Client: The target is a ferritin-like domain-containing protein from Nitrospira, with this sequence: MQVLRAKLPASSDEHAIRRRSQAYFACLGRAETVAHHFGQIAQLDSAVCAIMWCMQHSAVGGNSMIGRLVERIRQDEARHVSISRQHAFALGLSRDDYSRLGELVRGGLTRMLENVADSFEDIGIDAGLLFARIKRGAL

The starting minibinder is: MSFSEFKESISSALWEFVEDLIKFLIDIIKNDDLSEKKKKRISGLLYLLSSIVEGEYSITKSSS

Computed backbone of the complex, before any changes:
């Protein structure tokens, strides 16, 4: 991962992006219980599915290699979301708690992505559609 | 599949996706007449997306 990122053109925003993502994931890593932790994973995976769906339906997804990979990941992520959610419920997470976790996880992710909304538009992704799908959380 | 294998499967798929996305967008940046401003914005986006996947991988690995 770090080797491939080093090949990207320099960005003056790299440091700020890294600090914000580190703070966000540090907050998620401090889940109150193991059940909350798996609920957070399920909600984050669901939001990643929304990002991948938008990538698939953009100019980026027109690349046959990316398109096939995104489709495989979407199918796997849907399965992973279901299993992670069921595991969290089996450990005692309530449906209300799961819903509140989703608001926090998806809201925090959307706020990070809003800072790069123009970049999404630059590669043909409708940022409004993307944010709406992330906020929904379901495939 | 065990739960540990399941967590590794999630992480592997996400790594493959981000790796291929970075390669693809690097090719676009190299072969397009994009302005330096657009190239920097796209680079920032790729950095954020890769950071999200690293964070998800870290959270997934820490659960047991």

Consultant: All structures and binding effects here are computed estimates that only experiments could confirm.

Client: What does Arg41→Leu + Tyr47→Trp + Glu56→Ile do to the starting binder?

Consultant: It is predicted to be neutral. The edits make the binder's second helix more hydrophobic, but neither version settles into a reliable position on the target. The starting design remains the current lead.

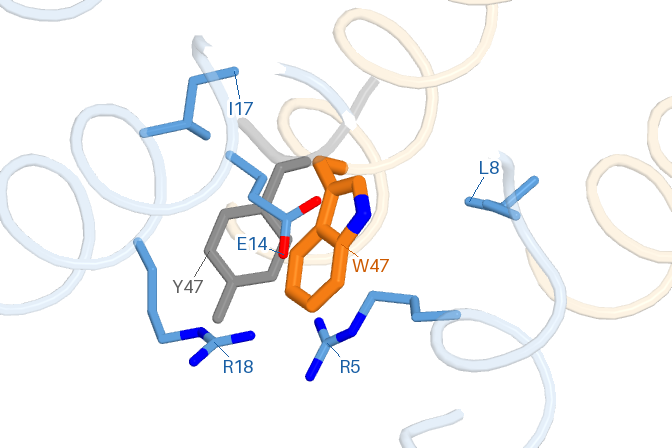
Binder edit Tyr47→Trp near target Leu8, Glu14, Ile17 and Arg18, with the old side chain gray, the new one orange and target residues blue. These views use one predicted model apiece and draw its polar contacts as dashes; the description keeps to bonds found in a majority of the models.

Client: And Ile59→Lys?

Consultant: That is predicted to be deleterious. A branched hydrocarbon late in the second helix becomes a flexible, charged chain. With the placement uncertain, no contact can be blamed.

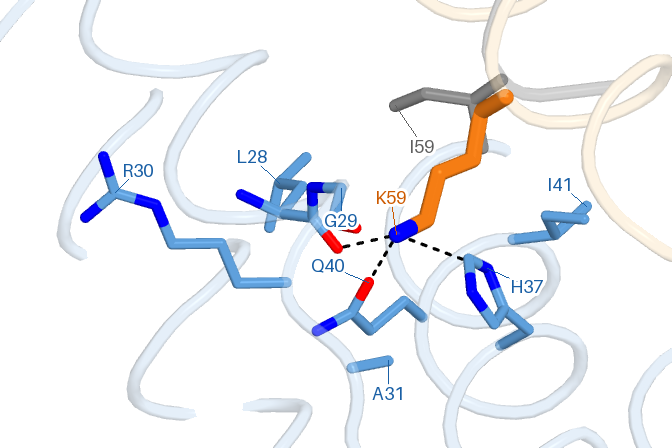
Binder edit Ile59→Lys near target Leu28, His37, Gln40 and Ile41.

Client: What about its neighbor, Thr60→Met?

Consultant: The prediction is neutral. Methionine is longer and less polar than threonine, but the binder still finds no definite seat.

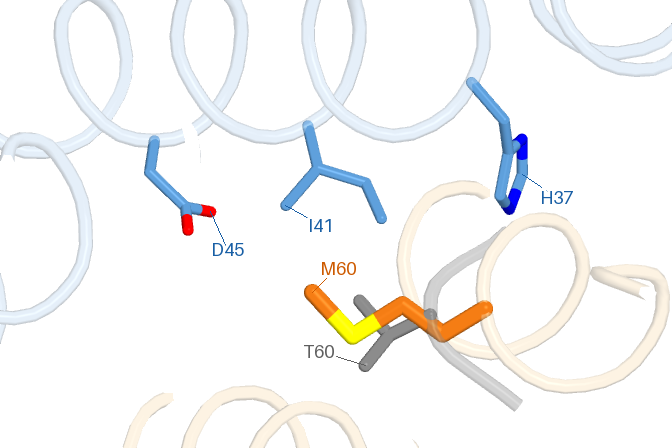
Binder edit Thr60→Met near target His37, Ile41 and Asp45.

Client: How does Glu19→Leu + Arg41→Met + Ile59→Phe fare?

Consultant: It comes out deleterious in the predictions. It removes a charge from each helix and adds an aromatic ring, yet yields no dependable arrangement that could explain the decline.

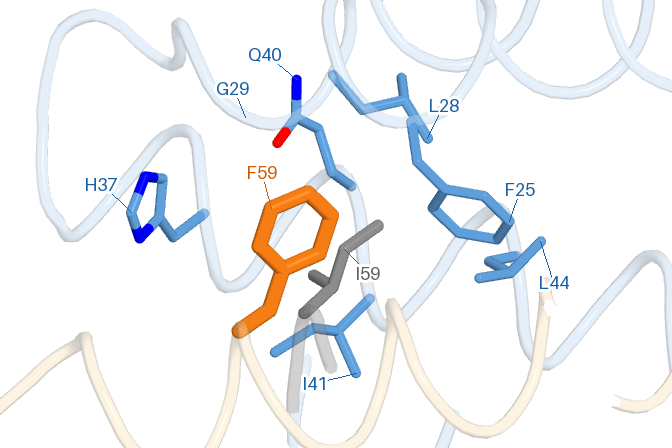
Binder edit Ile59→Phe near target Phe25, Leu28, Ile41 and Leu44.

Client: What happens with Phe6→Asn + Leu45→Trp + Ile52→Phe?

Consultant: The set is predicted to be deleterious. The first helix loses a ring and the second gains bulky ones. The docking stays unresolved, and the edits' effects cannot be separated.

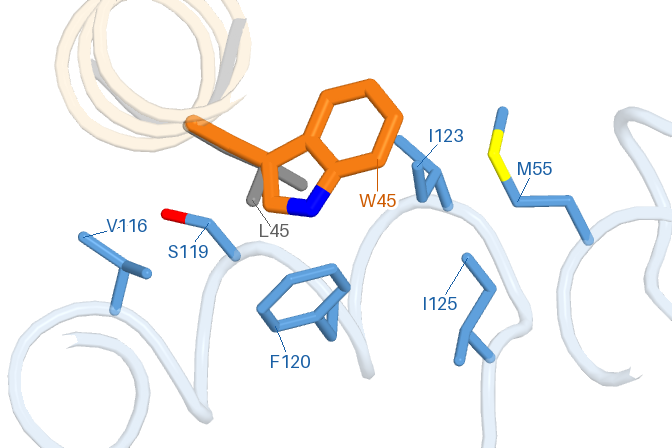
Binder edit Leu45→Trp near target Met55, Val116, Phe120 and Ile123.

Client: And Lys38→Ile + Ser43→Gly + Leu45→Tyr?

Consultant: A deleterious effect is predicted. Glycine tends to loosen a helix, which might contribute, but there are no trustworthy contacts to interpret.

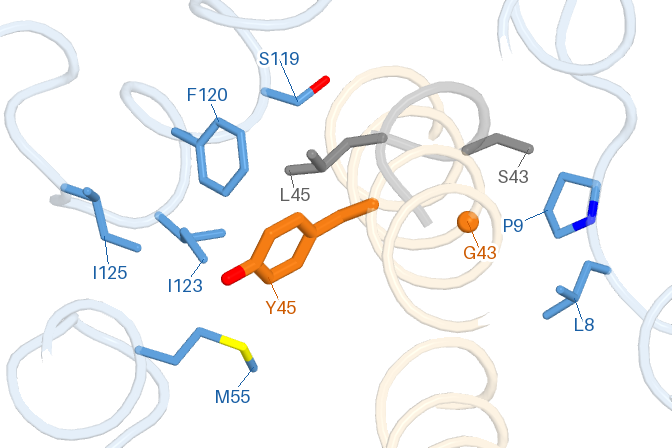
Binder edits Leu45→Tyr + Ser43→Gly near target Leu8, Pro9, Phe120 and Ile123.

Client: What of Phe24→Leu + Leu49→Val + Glu56→Ala?

Consultant: Together they are predicted to be neutral. Each shrinks a side chain, and the binder's position remains undetermined.

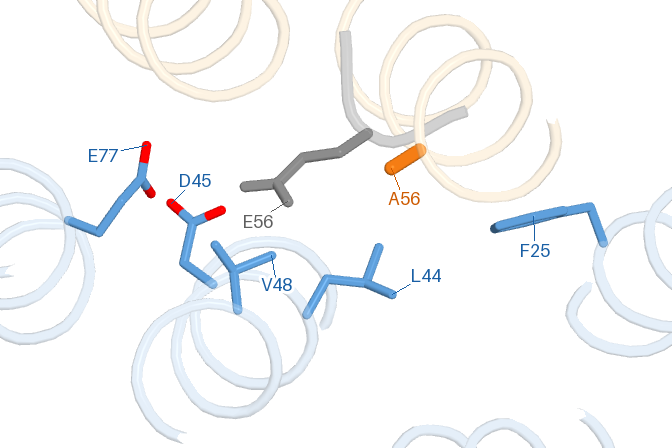
Binder edit Glu56→Ala near target Leu44, Asp45 and Glu77.

Client: How about Arg41→His + Tyr47→Gly + Ile59→Thr?

Consultant: This design is predicted to be deleterious. The second helix gives up hydrophobic surface and takes on a glycine, though without a credible complex the cause is unclear.

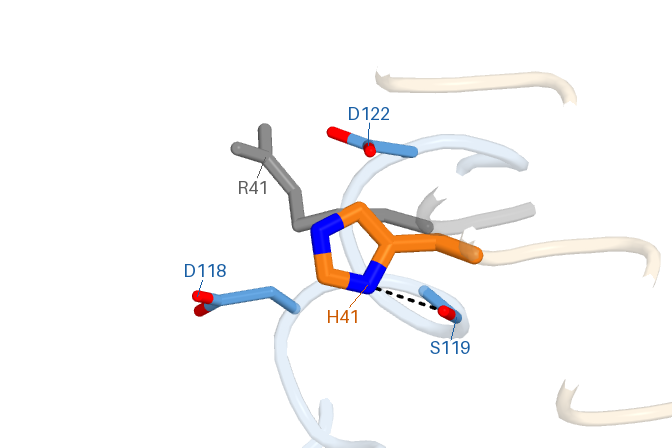
Binder edit Arg41→His near target Asp118, Ser119 and Asp122.

Client: Does Leu25→Met change anything?

Consultant: Its predicted effect is neutral. This conservative exchange in the first helix leaves the placement unsettled, so the starting design is still the current lead.

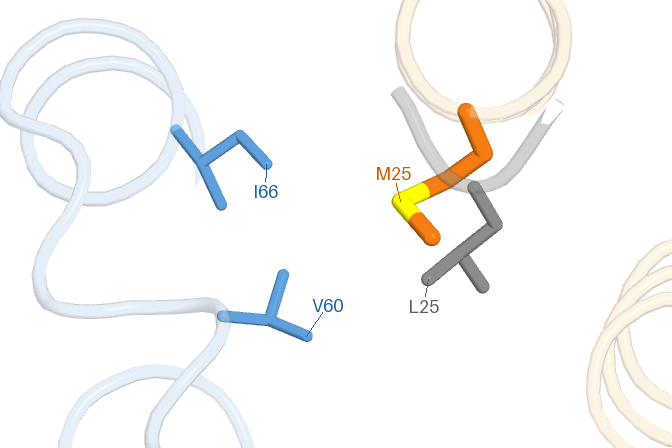
Binder edit Leu25→Met near target Val60 and Ile66.

Client: What comes of Phe3→Tyr + Asp20→Leu + Ser51→Gln?

Consultant: It is predicted to be strongly beneficial and becomes the current lead. The binder now has a well-defined position. On its first helix, Tyr3 rests against target Phe38 and His87, and Leu20 against target Leu69 and Val70. On its second, Gln51 hydrogen-bonds to target Ser21. Leucine plausibly suits that hydrophobic patch better than aspartate, whose charge is costly to bury, but the edits arrive together and share the credit.

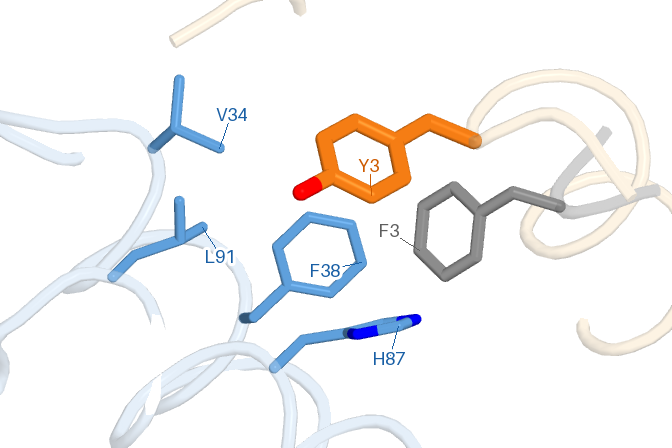
Binder edit Phe3→Tyr near target Val34, Phe38, His87 and Leu91.

Client: On that background, what does Ile42→Thr + Leu45→Ile + Tyr47→His do?

Consultant: The predicted effect is strongly deleterious, and the defined placement disappears. In the current lead, binder Ile42 touches target Asp122 and Ile123, while binder Leu45 nestles among target Val116, Ser119, Phe120 and Ile123. Binder Tyr47 lies along target Glu14, Ile17 and Arg18, hydrogen-bonding to the arginine. Smaller or differently branched replacements probably fit these surfaces less well, though none is isolated.

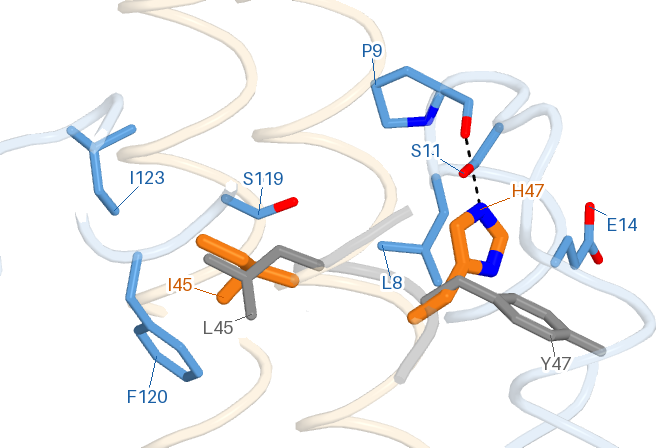
Binder edits Tyr47→His + Leu45→Ile near target Leu8, Glu14, Phe120 and Ile123.

Client: And Lys38→Arg?

Consultant: It is predicted to be neutral and is not kept. The binder's lysine already touches target Asp122, and arginine makes a salt bridge there. Exchanging one positive group for another apparently adds little, even with a better-looking contact.

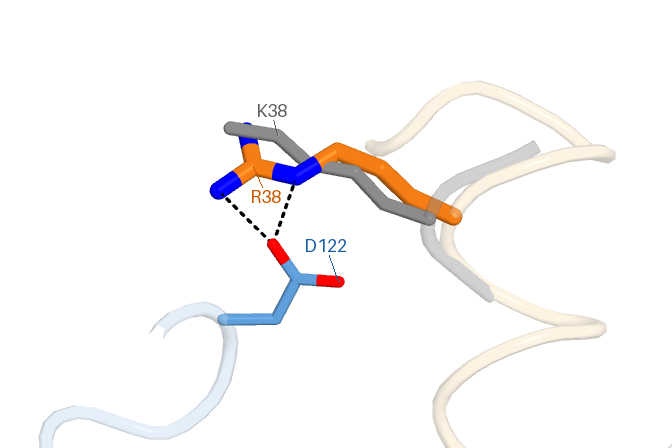
Binder edit Lys38→Arg near target Asp122.

Client: What about Leu45→Arg?

Consultant: That is predicted to be severely deleterious, leaving no reliable docking. This single edit shows that binder position 45 matters. Leucine fits against the largely nonpolar patch of target Val116, Phe120 and Ile123, where arginine would presumably have to bury its charge.

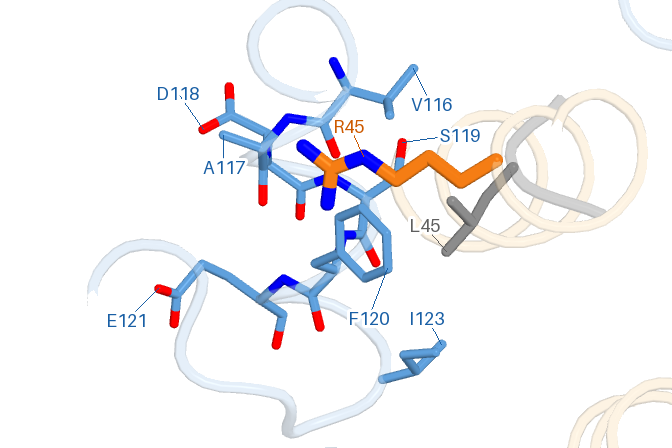
Binder edit Leu45→Arg, laid onto the earlier design's pose, near target Val116, Ser119, Phe120 and Ile123.

Client: How does Leu45→Phe + Leu48→Met + Leu49→Gly turn out?

Consultant: Strongly deleterious, according to the predictions, and the placement again becomes uncertain. Besides Leu45, this alters binder Leu48, which meets target Ile17, Met112, Leu113 and Val116, and binder Leu49, which meets target Phe120. Reshaping this leucine cluster while putting glycine into the helix probably spoils the fit, but the loss cannot be assigned to one edit.

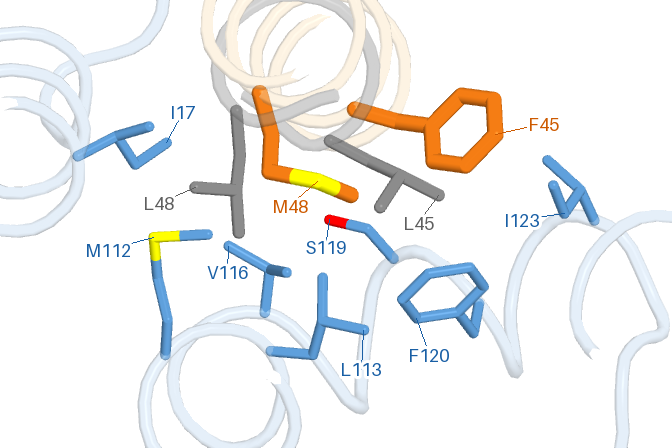
Binder edits Leu48→Met + Leu45→Phe near target Ile17, Met112, Val116 and Phe120.

Client: What is the result of Phe24→Tyr + Lys38→Arg + Glu56→Trp?

Consultant: A large deleterious effect is predicted. Binder Tyr24 keeps target Val60 and Ile66 but loses Met55, and binder Arg38 hydrogen-bonds to the backbone of target Asp122. Binder Trp56 reaches target Gln40, Ile41 and Leu44, removing the glutamate's like-charge approach to target Asp45 and Glu77.

Despite that relief and some new contacts elsewhere, binder Phe6, Lys7 and Ala13 lose target His80, His37 and Glu77, respectively. Since Lys38→Arg is neutral alone, suspicion falls on the aromatic edits, perhaps through a disturbed first helix.

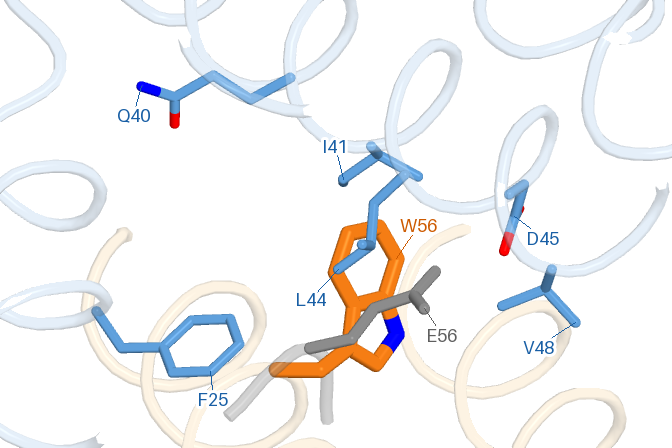
Binder edit Glu56→Trp near target Gln40, Ile41, Leu44 and Asp45.

Client: And Phe6→Tyr + Ala13→Glu + Lys39→Tyr?

Consultant: The combination is predicted to be neutral, although the binder shifts. Its residue 6 leaves target Phe38, His80, Ile83 and Ser84 for Arg79. Binder Glu13 trades alanine's contact with target Glu77 for a salt bridge to Arg72 and contact with Ile73, but approaches the like-charged Asp76. Binder Tyr39 reaches target Leu8, where lysine had no steady partner.

Meanwhile binder Tyr3 moves from target His87 toward His80 and Ser84, and binder Lys7 and Ser9 lose hydrogen bonds. Gains and losses seem to cancel, and the current lead stays.

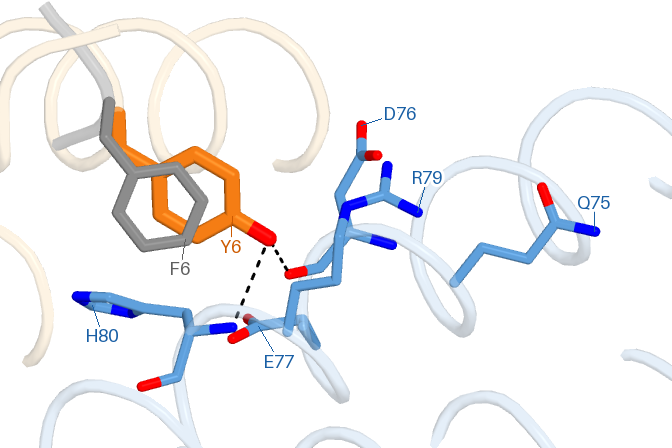
Binder edit Phe6→Tyr, with the old binder laid onto the new pose, near target Asp76, Arg79 and His80.

Client: What does Lys23→Leu do?

Consultant: It is predicted to be beneficial and joins the current lead. The binder's lysine had no consistent target contact, and leucine only grazes target Leu69. Nearby, binder Phe24 gains target Ile123 and binder Leu25 gains target Lys7, while binder Leu21 loses target Met55 and binder Leu25 and Ile28 lose Ile123. Leucine may extend the hydrophobic face beside binder Leu20 and help the helix reseat, but the contacts do not fully explain the gain.

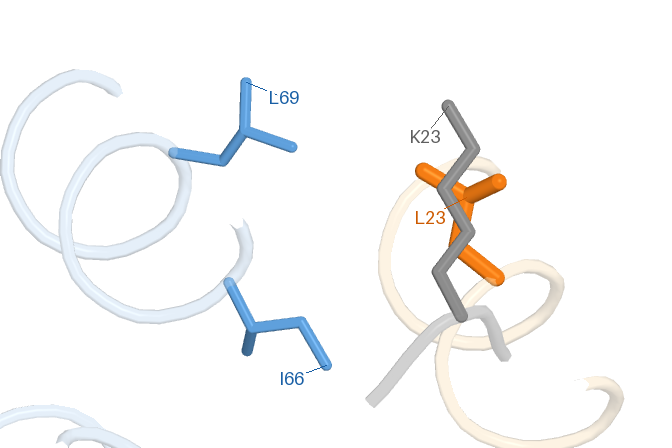
Binder edit Lys23→Leu near target Ile66 and Leu69.

Client: And Ile59→Leu?

Consultant: That edit is predicted to be strongly deleterious. Leucine keeps isoleucine's contact with target Phe25 and adds Leu28, and the binder gains some contacts elsewhere. However, binder Phe6 loses target His80 and His87, and binder Lys7 loses its hydrogen bond to target His37. The different branching may displace the start of the first helix. With lysine also unfavorable here earlier, the position seems to prefer isoleucine's particular shape.

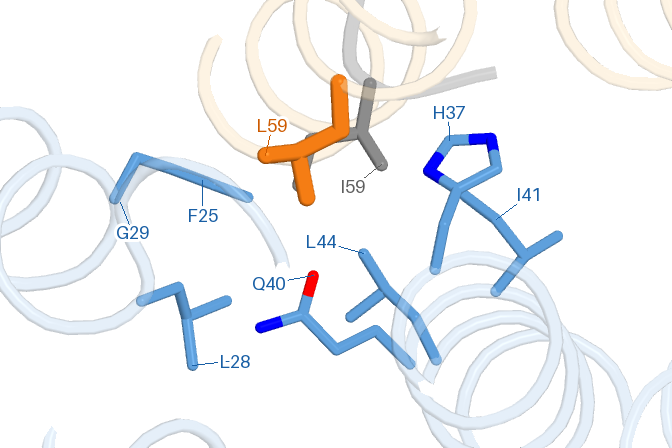
Binder edit Ile59→Leu near target Phe25, Leu28, Ile41 and Leu44.

Client: Which design is best overall?

Consultant: The one carrying Phe3→Tyr + Asp20→Leu + Lys23→Leu + Ser51→Gln, which is predicted to be far better than the start and has a confidently modelled interface. Its sequence is: MSYSEFKESISSALWEFVELLILFLIDIIKNDDLSEKKKKRISGLLYLLSQIVEGEYSITKSSS

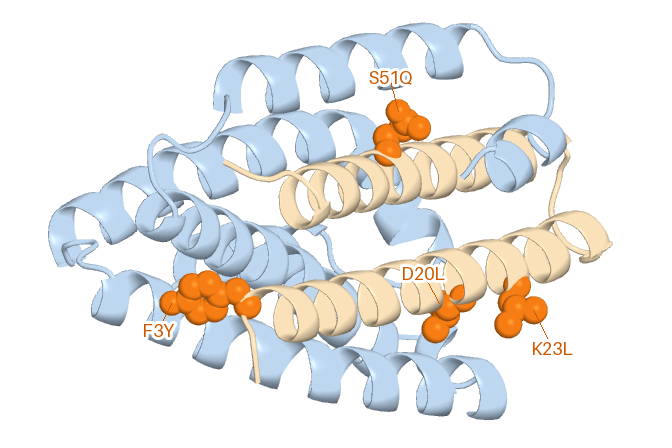
The whole final complex, with the target pale blue, the binder pale orange and side chains that differ from the start as orange spheres.

Client: So what does this target want from a binder?

Consultant: The predictions favor two helices with well-fitted hydrophobic faces. On the binder's first helix, aromatic Tyr3 and Phe6 cover the target's Phe38 and His87 region. Binder Phe17 meets target Val48, Met52 and Met55, Leu20 meets target Leu69, Val70 and Ile73, and Phe24 meets target Val60, Ile66 and Ile123. Leucine is preferred over lysine at binder position 23.

On the second helix, the models favor aliphatic Ile42, Leu45, Leu48 and Ile52 along the target's stretch from Leu109 to Ile123, Tyr47 beside target Leu8 and Ile17, and Ile59 against target Phe25. Polar contacts supplement these: binder Lys7 and Ser9 hydrogen-bond to target His37 and His80, while binder Glu16 and Arg41 pair with target Arg72 and Asp122. Many of these positions are never varied alone, so their roles are inferred from the modelled contacts.

The predictions argue against a positive charge at binder position 45, against replacing Ile59 even with leucine, and, less directly, against glycine in the second helix. They also discourage edits that gain local contacts while loosening the first helix's hold on the target's histidines.